Designing a minibinder against a beetle SWIM-type protein

The target is a SWIM-type domain-containing protein from Chrysomeloidea, the leaf beetles and their relatives. The sequence used may be just one domain of it.

Target sequence: MILRSLDNKMFQKSVVSDLAVEALREAERTYKMTGILEEHILENLYSFFGDNLLSATELLDKCKLIQYTLQEDTRSVYKIITSKEQCTIYDNINFCHCETFRVDVLEKGESFTCKHVLAVKLGKIMNMATKEVVSGAQMVEFLNEQFISLTES

The site includes a helix near the target's C-terminus (V140, L143, F147, L150), a neighboring stretch carrying Y90, I93 and F95, a helix bearing R102, L106 and E107, and a loop around L70 and R75. The starting binder has 79 residues and meets the site mainly through its second and fourth helices.

Starting sequence: MSEHEKFLEELEELEKEVEKLGSKGKKLKRKVKSLKLIVIAFASLSGDEDISESEEADEFLDKANAFIKEFREKLKKLQ

Predicted starting complex, target first:
Amino acid sequence: MILRSLDNKMFQKSVVSDLAVEALREAERTYKMTGILEEHILENLYSFFGDNLLSATELLDKCKLIQYTLQEDTRSVYKIITSKEQCTIYDNINFCHCETFRVDVLEKGESFTCKHVLAVKLGKIMNMATKEVVSGAQMVEFLNEQFISLTES
Amino acid sequence: MSEHEKFLEELEELEKEVEKLGSKGKKLKRKVKSLKLIVIAFASLSGDEDISESEEADEFLDKANAFIKEFREKLKKLQ
């Protein structure tokens, strides 16, 4: 059950969003074959994600990307860390606490996702994350941190 | 049925009710959607009983419940 996620139902809202997901799958497949994201793949991703793709690649160039897992488990939580921000992204769940996600994705429906979620997906494809094993308590604490997004005006 | 599954059902109902408010409910709708996704993230991890039975999980569920109650009260004020 490699490609199934609990989030597919929540993420897919139209035929267009299905195509965006497939564009990411094709990027993963070709990266495994060639070791690069070829220009036509990047152009296709850009047609769906627009400037968020550029922002995601810029973020990946300067961030520390950490994949947290439980011992002997494939379920993951990612953190993106820069000098200015820290974001927590759950594997296969299209959610971020950032303003772009709240406004452009959830409120306006003008974007599929934010740069942070996209950066994690690309970083996962390109094997850019360092791995750390954490306890179940730490995994849930990452979730408890997400409630801050509900206190914003 | 688990507590987080009950929360997801309640959040889906709340989302439908907030949709009926149109622009008056825009901010509340965004928050309801966010909480739903946060609870879905918890559900994706809670297949491990060590996680679902921890003190941290109890804290998570208490916070989620408190926000659901807050959102219900906000909805009543907007109707």

All structures and binding effects here are computed, not measured, and may be mistaken. Each variant makes substitutions in the current lead, which at first is the starting binder.

1. Problem: In binder helix 2, L35 touches target F147 and L150, L37 touches F95, S44 bonds to R75 through backbone, and L45 meets R75, M139 and L143. Does L35F/L37F/S44E/L45F sacrifice binding strength? Solution: Yes, predicted strength falls sharply. The new F37 and F45 reach more target residues, but F45 gives up L143 and its hydrogen bond to R75. Three added rings may be too bulky to seat well.

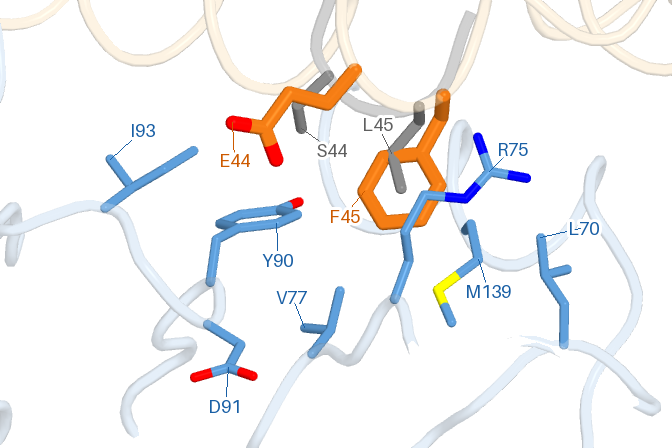
L45F and S44E near target L70, R75, Y90 and M139, with old side chains gray, new ones orange and target residues blue. Dashes in these pictures mark polar contacts in a single prediction; the text goes by what most predictions agree on, which may be fewer bonds.

2. Problem: Binder R30 lies against target R102 and L106 and pairs with E107. I38 touches target F95, Q146, F147 and L150, I40 touches M10, and G25 has no steady partner. Does G25A/R30W/I38L/I40M leave affinity intact? Solution: Yes, modelled affinity is intact, and the lead stays. W30 sheds both a like-charge neighbor and a salt bridge, L38 reaches target L143, and M40 loses contact. Gains and losses may cancel.

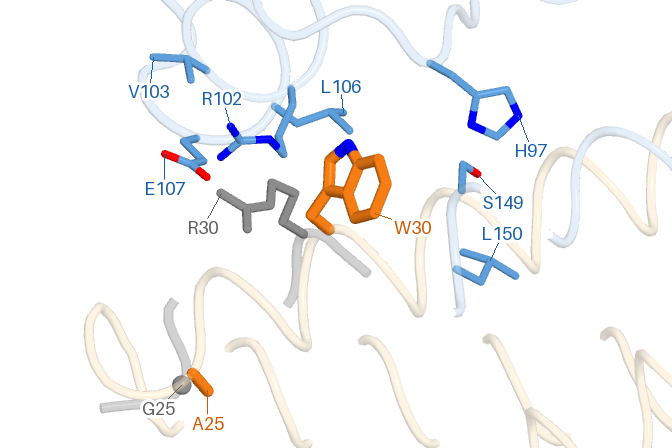
R30W and G25A, with target R102, L106, E107 and S149.

3. Problem: Binder K33 rests on target L106, near the positive K13. Would K33R bind weaker than the current lead, or stronger? Solution: Probably neither; the predictions are roughly equal. Arginine keeps the charge and the L106 contact, and its new hydrogen bond to that residue's backbone brings no evident benefit.

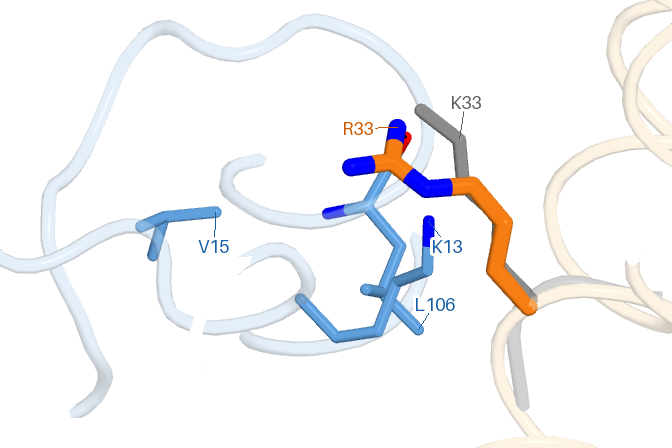
K33R beside target K13, V15 and L106.

4. Problem: Binder R30 sits by target R102, L106 and E107, I38 by F95 and F147, and S44 by R75. In helix 4, E59 touches target N144 near the negative E141. Does R30W/I38L/S44Q/E59I bind more tightly? Solution: Yes, it is predicted to, and it becomes the current lead. W30 covers target F95, H97, R102 and L106, L38 reaches Y90 and L143, and I59 removes a likely repulsion. Variant 2 also carried R30W/I38L without a gain, so the accompanying substitutions seem to matter.

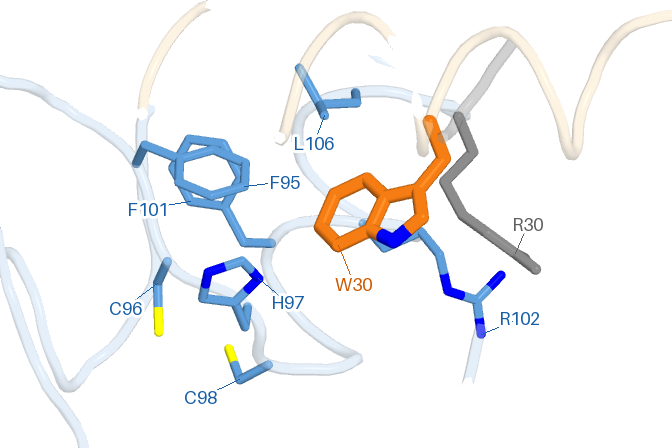
R30W among target F95, H97, R102 and L106.

5. Problem: Binder K31 touches target S153, L38 sits among Y90, L143, Q146 and F147, F42 touches V140, and K63 touches F147. Does K31L/L38I/F42H/K63M cost binding strength? Solution: Yes, the predicted loss is large. The binder shifts position, I38 keeps only target F147 of its old partners, and binder F60 loses L143. A branched residue at 38 and a polar ring at 42 may fit this hydrophobic surface poorly.

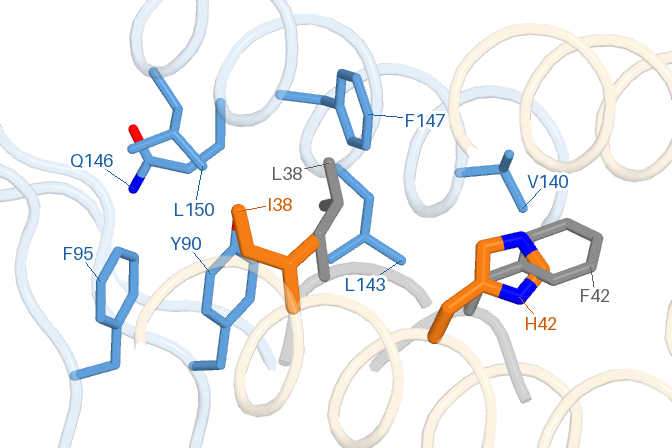
L38I and F42H, with target F95, V140, L143 and F147.

6. Problem: Binder W30 covers target F95 through L106, F42 touches V140, L45 meets R75, M139 and L143, and A57 grazes V140. Does affinity survive W30R/F42V/L45I/A57Q? Solution: No, computed affinity drops steeply. R30 again faces the positive target R102, and I45 loses R75. V42 still reaches V140, but a small branched side chain probably fills less space than the ring did.

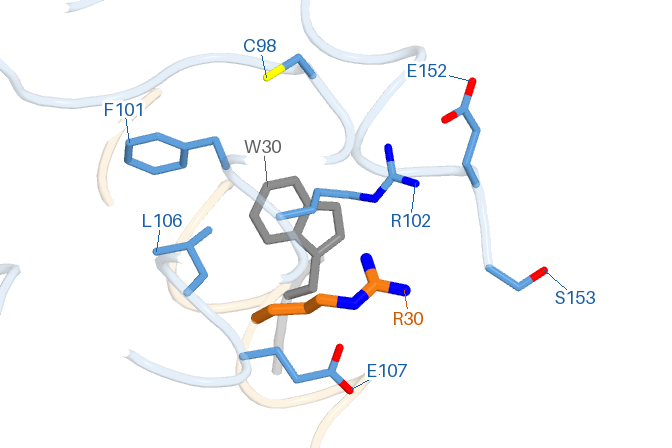
W30R near target R102, L106 and E107.

7. Problem: Binder W30 and S34 share target F95, S34 and F67 share L150, and K63 lies on F147. Would W30D/S34M/K63T/F67M bind weaker or stronger? Solution: Much weaker, the prediction says. D30 forms a salt bridge with target R102 but also sits near the negative E107. The binder moves, and contacts with target Y90, I93 and L143 are lost, which may outweigh the new charge pair.

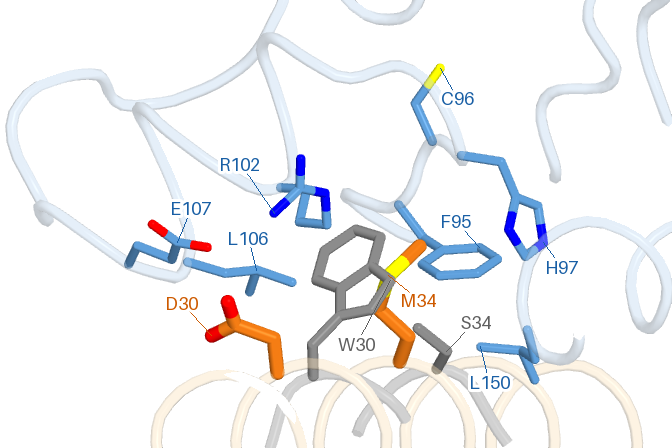
W30D and S34M, with target H97, R102, E107 and L150.

8. Problem: Binder W30 spans target F95, H97, R102 and L106, S34 touches F95 and L150, and Q44 bonds to R75 through backbone. L8, in helix 1, has no steady target contact. Does L8I/W30R/S34A/Q44E bind more tightly? Solution: No, predicted binding is essentially unchanged, and the lead stays. R30 regains its bonds to target E107 and S153, A34 keeps F95, and E44 keeps R75. Tryptophan at 30 therefore looks replaceable, at least in this company.

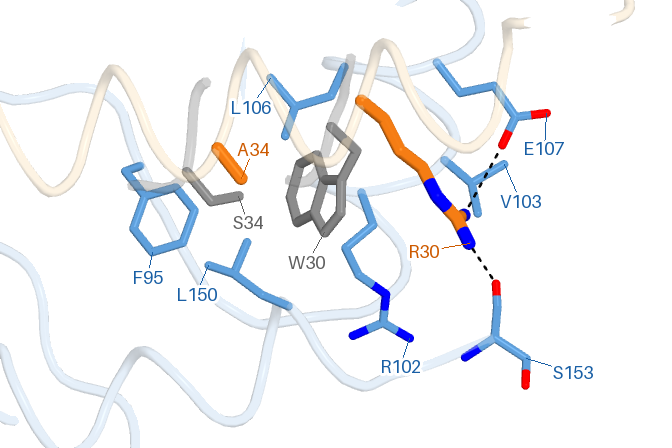
W30R and S34A, with target F95, R102, E107 and S153.

9. Problem: Binder K27 and K31 sit by target S153, while L38 and A41 both touch Y90 and L143. Does K27F/K31D/L38I/A41T sacrifice strength? Solution: Yes, a great deal in the model. Neither I38 nor T41 reaches target Y90, and both I38 and the unchanged L45 lose L143. Two branched side chains may disturb how helix 2 lies here.

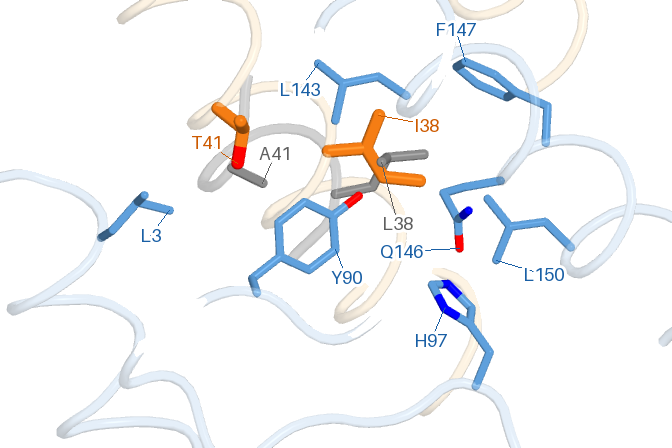
L38I and A41T, with target Y90, L143, Q146 and F147.

10. Problem: Binder K31 touches target S153, L37 touches M10, I93 and F95, D48 pairs with R75, and E56 meets A137, V140 and N144. Does K31V/L37K/D48E/E56K leave affinity intact? Solution: No, predicted affinity plunges. The binder settles in a different position, with K37 keeping only target I93 and K56 pairing with E141. Putting a charge on the hydrophobic patch is one plausible cause.

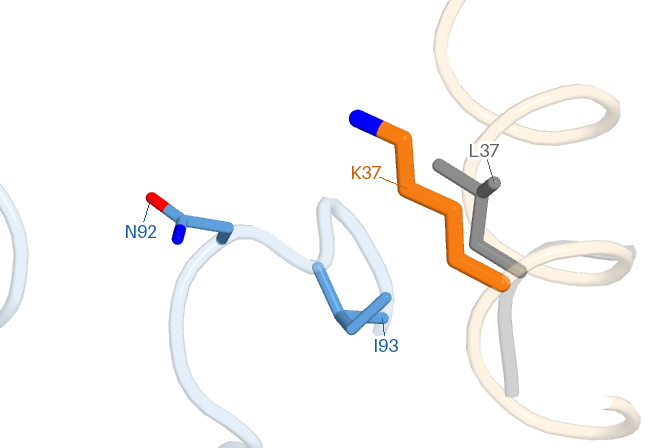
L37K near target N92 and I93, with the old binder laid onto the new pose.

11. Problem: Binder K27 grazes target S153, L35 and A64 both touch F147, and L45 meets R75, M139 and L143. Would K27R/L35A/L45Y/A64E bind weaker or stronger? Solution: Far weaker, by prediction. A35 no longer reaches target F147, and E64 puts a charge against that ring, both likely costs. Y45 loses target L143, as F45 did.

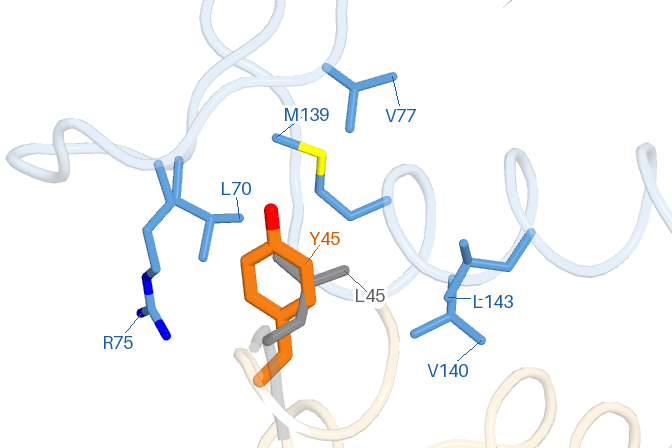
L45Y, with target L70, R75, M139 and L143.

12. Problem: Binder A41 fits against target Y90 and L143, K27 and K31 lie by S153, and L8 is outside the interface. Does L8G/K27R/K31R/A41I bind more tightly? Solution: No, modelled binding is weaker. I41 keeps both partners, but binder L45 loses target R75 and L143, suggesting that the extra bulk props the helix away. Glycine could also destabilize helix 1.

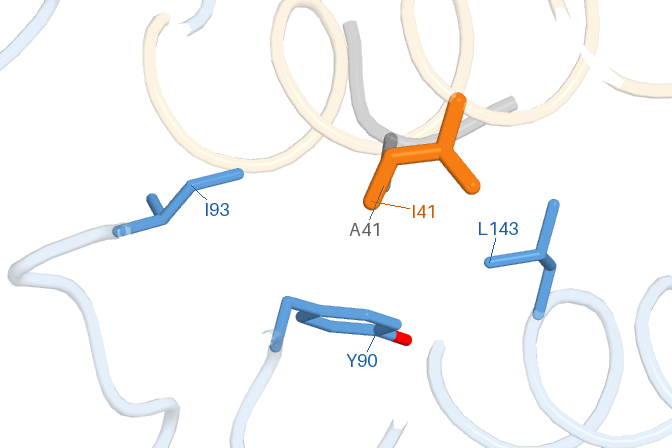
A41I beside target Y90, I93 and L143.

13. Problem: Binder D48, in a loop, pairs with target R75 but lies near the negative D73. Does D48Y sacrifice strength? Solution: No, predicted strength is preserved, and the lead stays. Tyrosine exchanges both charge interactions for contact with target L70, so the salt bridge appears dispensable.

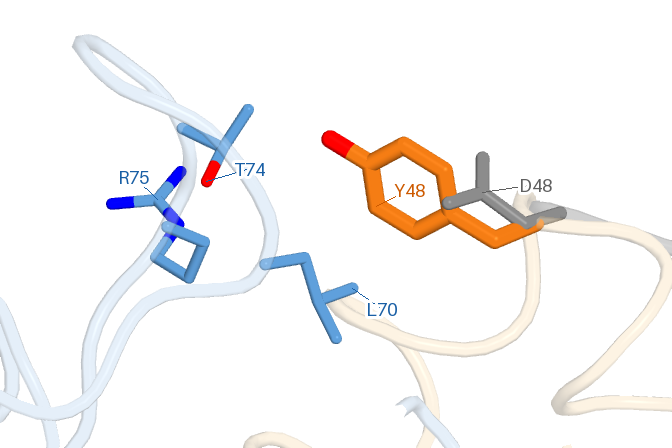
D48Y near target L70, T74 and R75.

14. Problem: Binder L45 touches target M139 and L143 and bonds to R75 through backbone. Does L45W leave affinity intact? Solution: No, computed affinity drops. Like the earlier rings here, tryptophan reaches target L70 and loses L143, while binder A41, I51 and A64 also lose contacts. This single substitution suggests that leucine's size suits the space better.

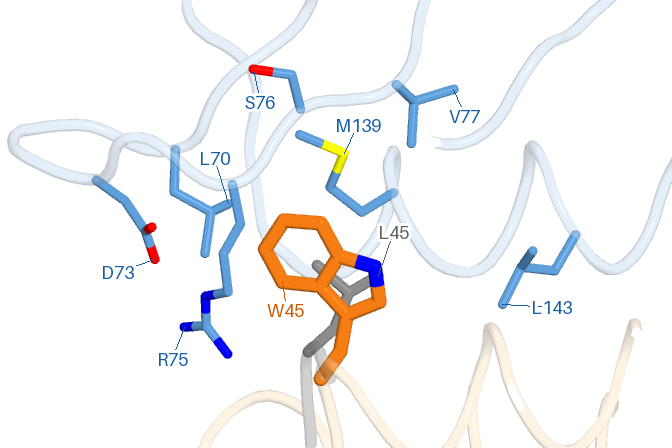
L45W among target L70, R75, M139 and L143.

15. Problem: Binder L37 touches target M10, I93 and F95. In helix 4, A57 grazes target V140, F60 spans L143, N144 and F147, and K63 touches F147. Would L37R/A57S/F60A/K63V bind weaker or stronger? Solution: The model puts it much weaker. A60 only skims the helix that the ring covered, and R37 trades target M10 and I93 for a hydrogen bond to the N94 backbone. Lost hydrophobic contact is the likely reason.

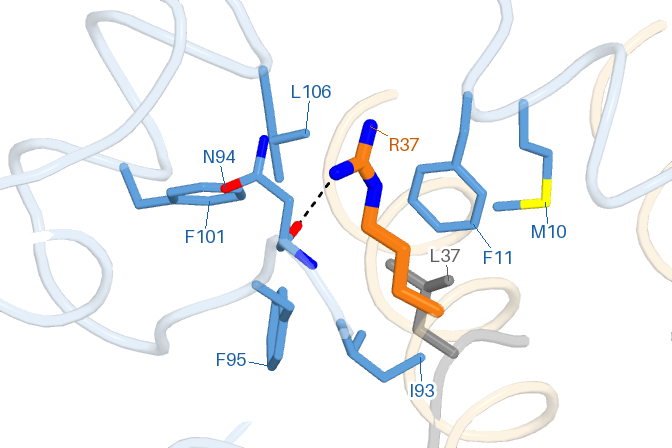
L37R, with target M10, I93, N94 and F95.

16. Problem: Binder F42 rests against target V140. Does F42M bind more tightly? Solution: No, predicted binding is far weaker. Methionine keeps target V140 and adds L143, though binder L45 and D48 lose their bonds to R75. These contacts hardly explain so large a drop. Since histidine and valine also appeared in losing variants, the rigid, nonpolar ring may help hold the binder in shape.

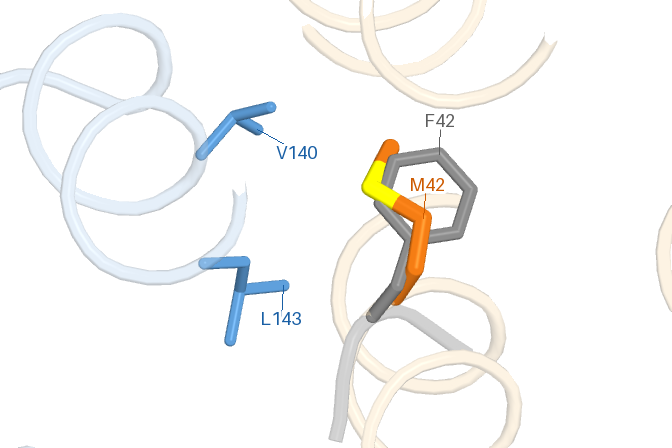
F42M beside target V140 and L143.

17. Problem: Binder I51, in helix 3, touches target L70 and G136. Does I51V sacrifice strength? Solution: No, predicted strength improves, and this becomes the current lead. Valine keeps both partners and adds target V140, while binder D48 meets L70 and S54 meets A137. The smaller side chain may let this region settle closer, despite two lost bonds to target R75.

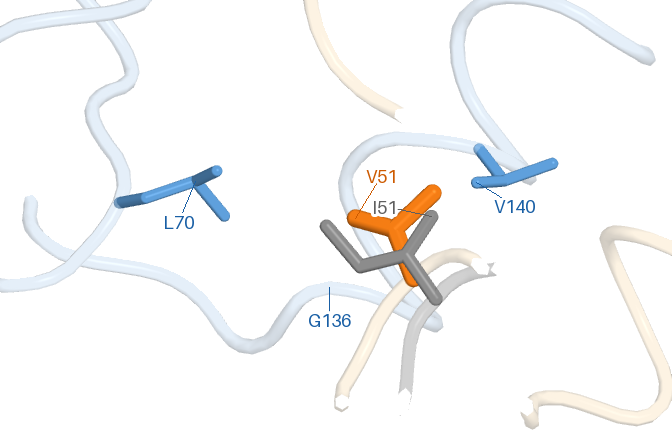
I51V, with target L70, G136 and V140.

18. Problem: Binder D48 now touches target L70, D50 grazes G136 and A137, F67 touches L150, and L8 has no steady target partner. Does L8I/D48S/D50K/F67Y leave affinity intact? Solution: Predicted affinity actually increases, and the variant takes the lead. Y67 touches both target F147 and L150, while S48 and K50 make only light contact. Wider ring contact or less negative charge near target D73 could help, but neither is tested alone.

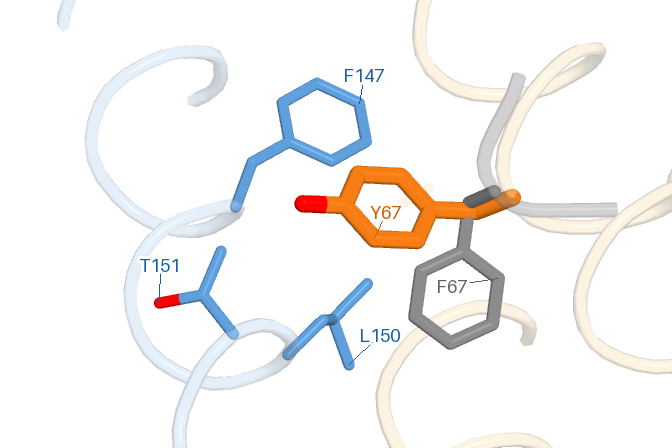
F67Y beside target F147, L150 and T151.

Variant 18 is the best design overall, carrying L8I/R30W/I38L/S44Q/D48S/D50K/I51V/E59I/F67Y. It is predicted to bind far better than the start, with a confidently modelled interface.

Final sequence: MSEHEKFIEELEELEKEVEKLGSKGKKLKWKVKSLKLLVIAFAQLSGSEKVSESEEADIFLDKANAYIKEFREKLKKLQ

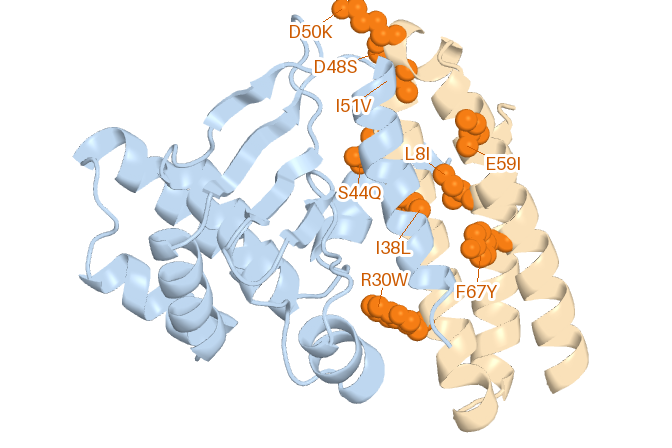
The final complex, with the target pale blue, the binder pale orange and side chains that differ from the start as orange spheres.

The predictions favor a binder that covers target V140, L143, F147 and L150, along with Y90, I93 and F95, using nonpolar side chains of well-matched size. Single substitutions give the clearest preferences: phenylalanine over methionine at binder 42, leucine over tryptophan at 45, and valine over isoleucine at 51. Combined variants point less firmly to leucine at 35, 37 and 38, a small alanine at 41, and aromatic rings at 60 and 67.

The edges look more forgiving. Binder 30 can hold tryptophan or arginine, 33 takes lysine or arginine, and 48 needs no salt bridge. The predictions disfavor variants with charges at 37 or 64, extra bulk at 41 or 45, or alanine at 35 or 60. New salt bridges and hydrogen bonds do not rescue predicted binding in variants that lose the hydrophobic fit.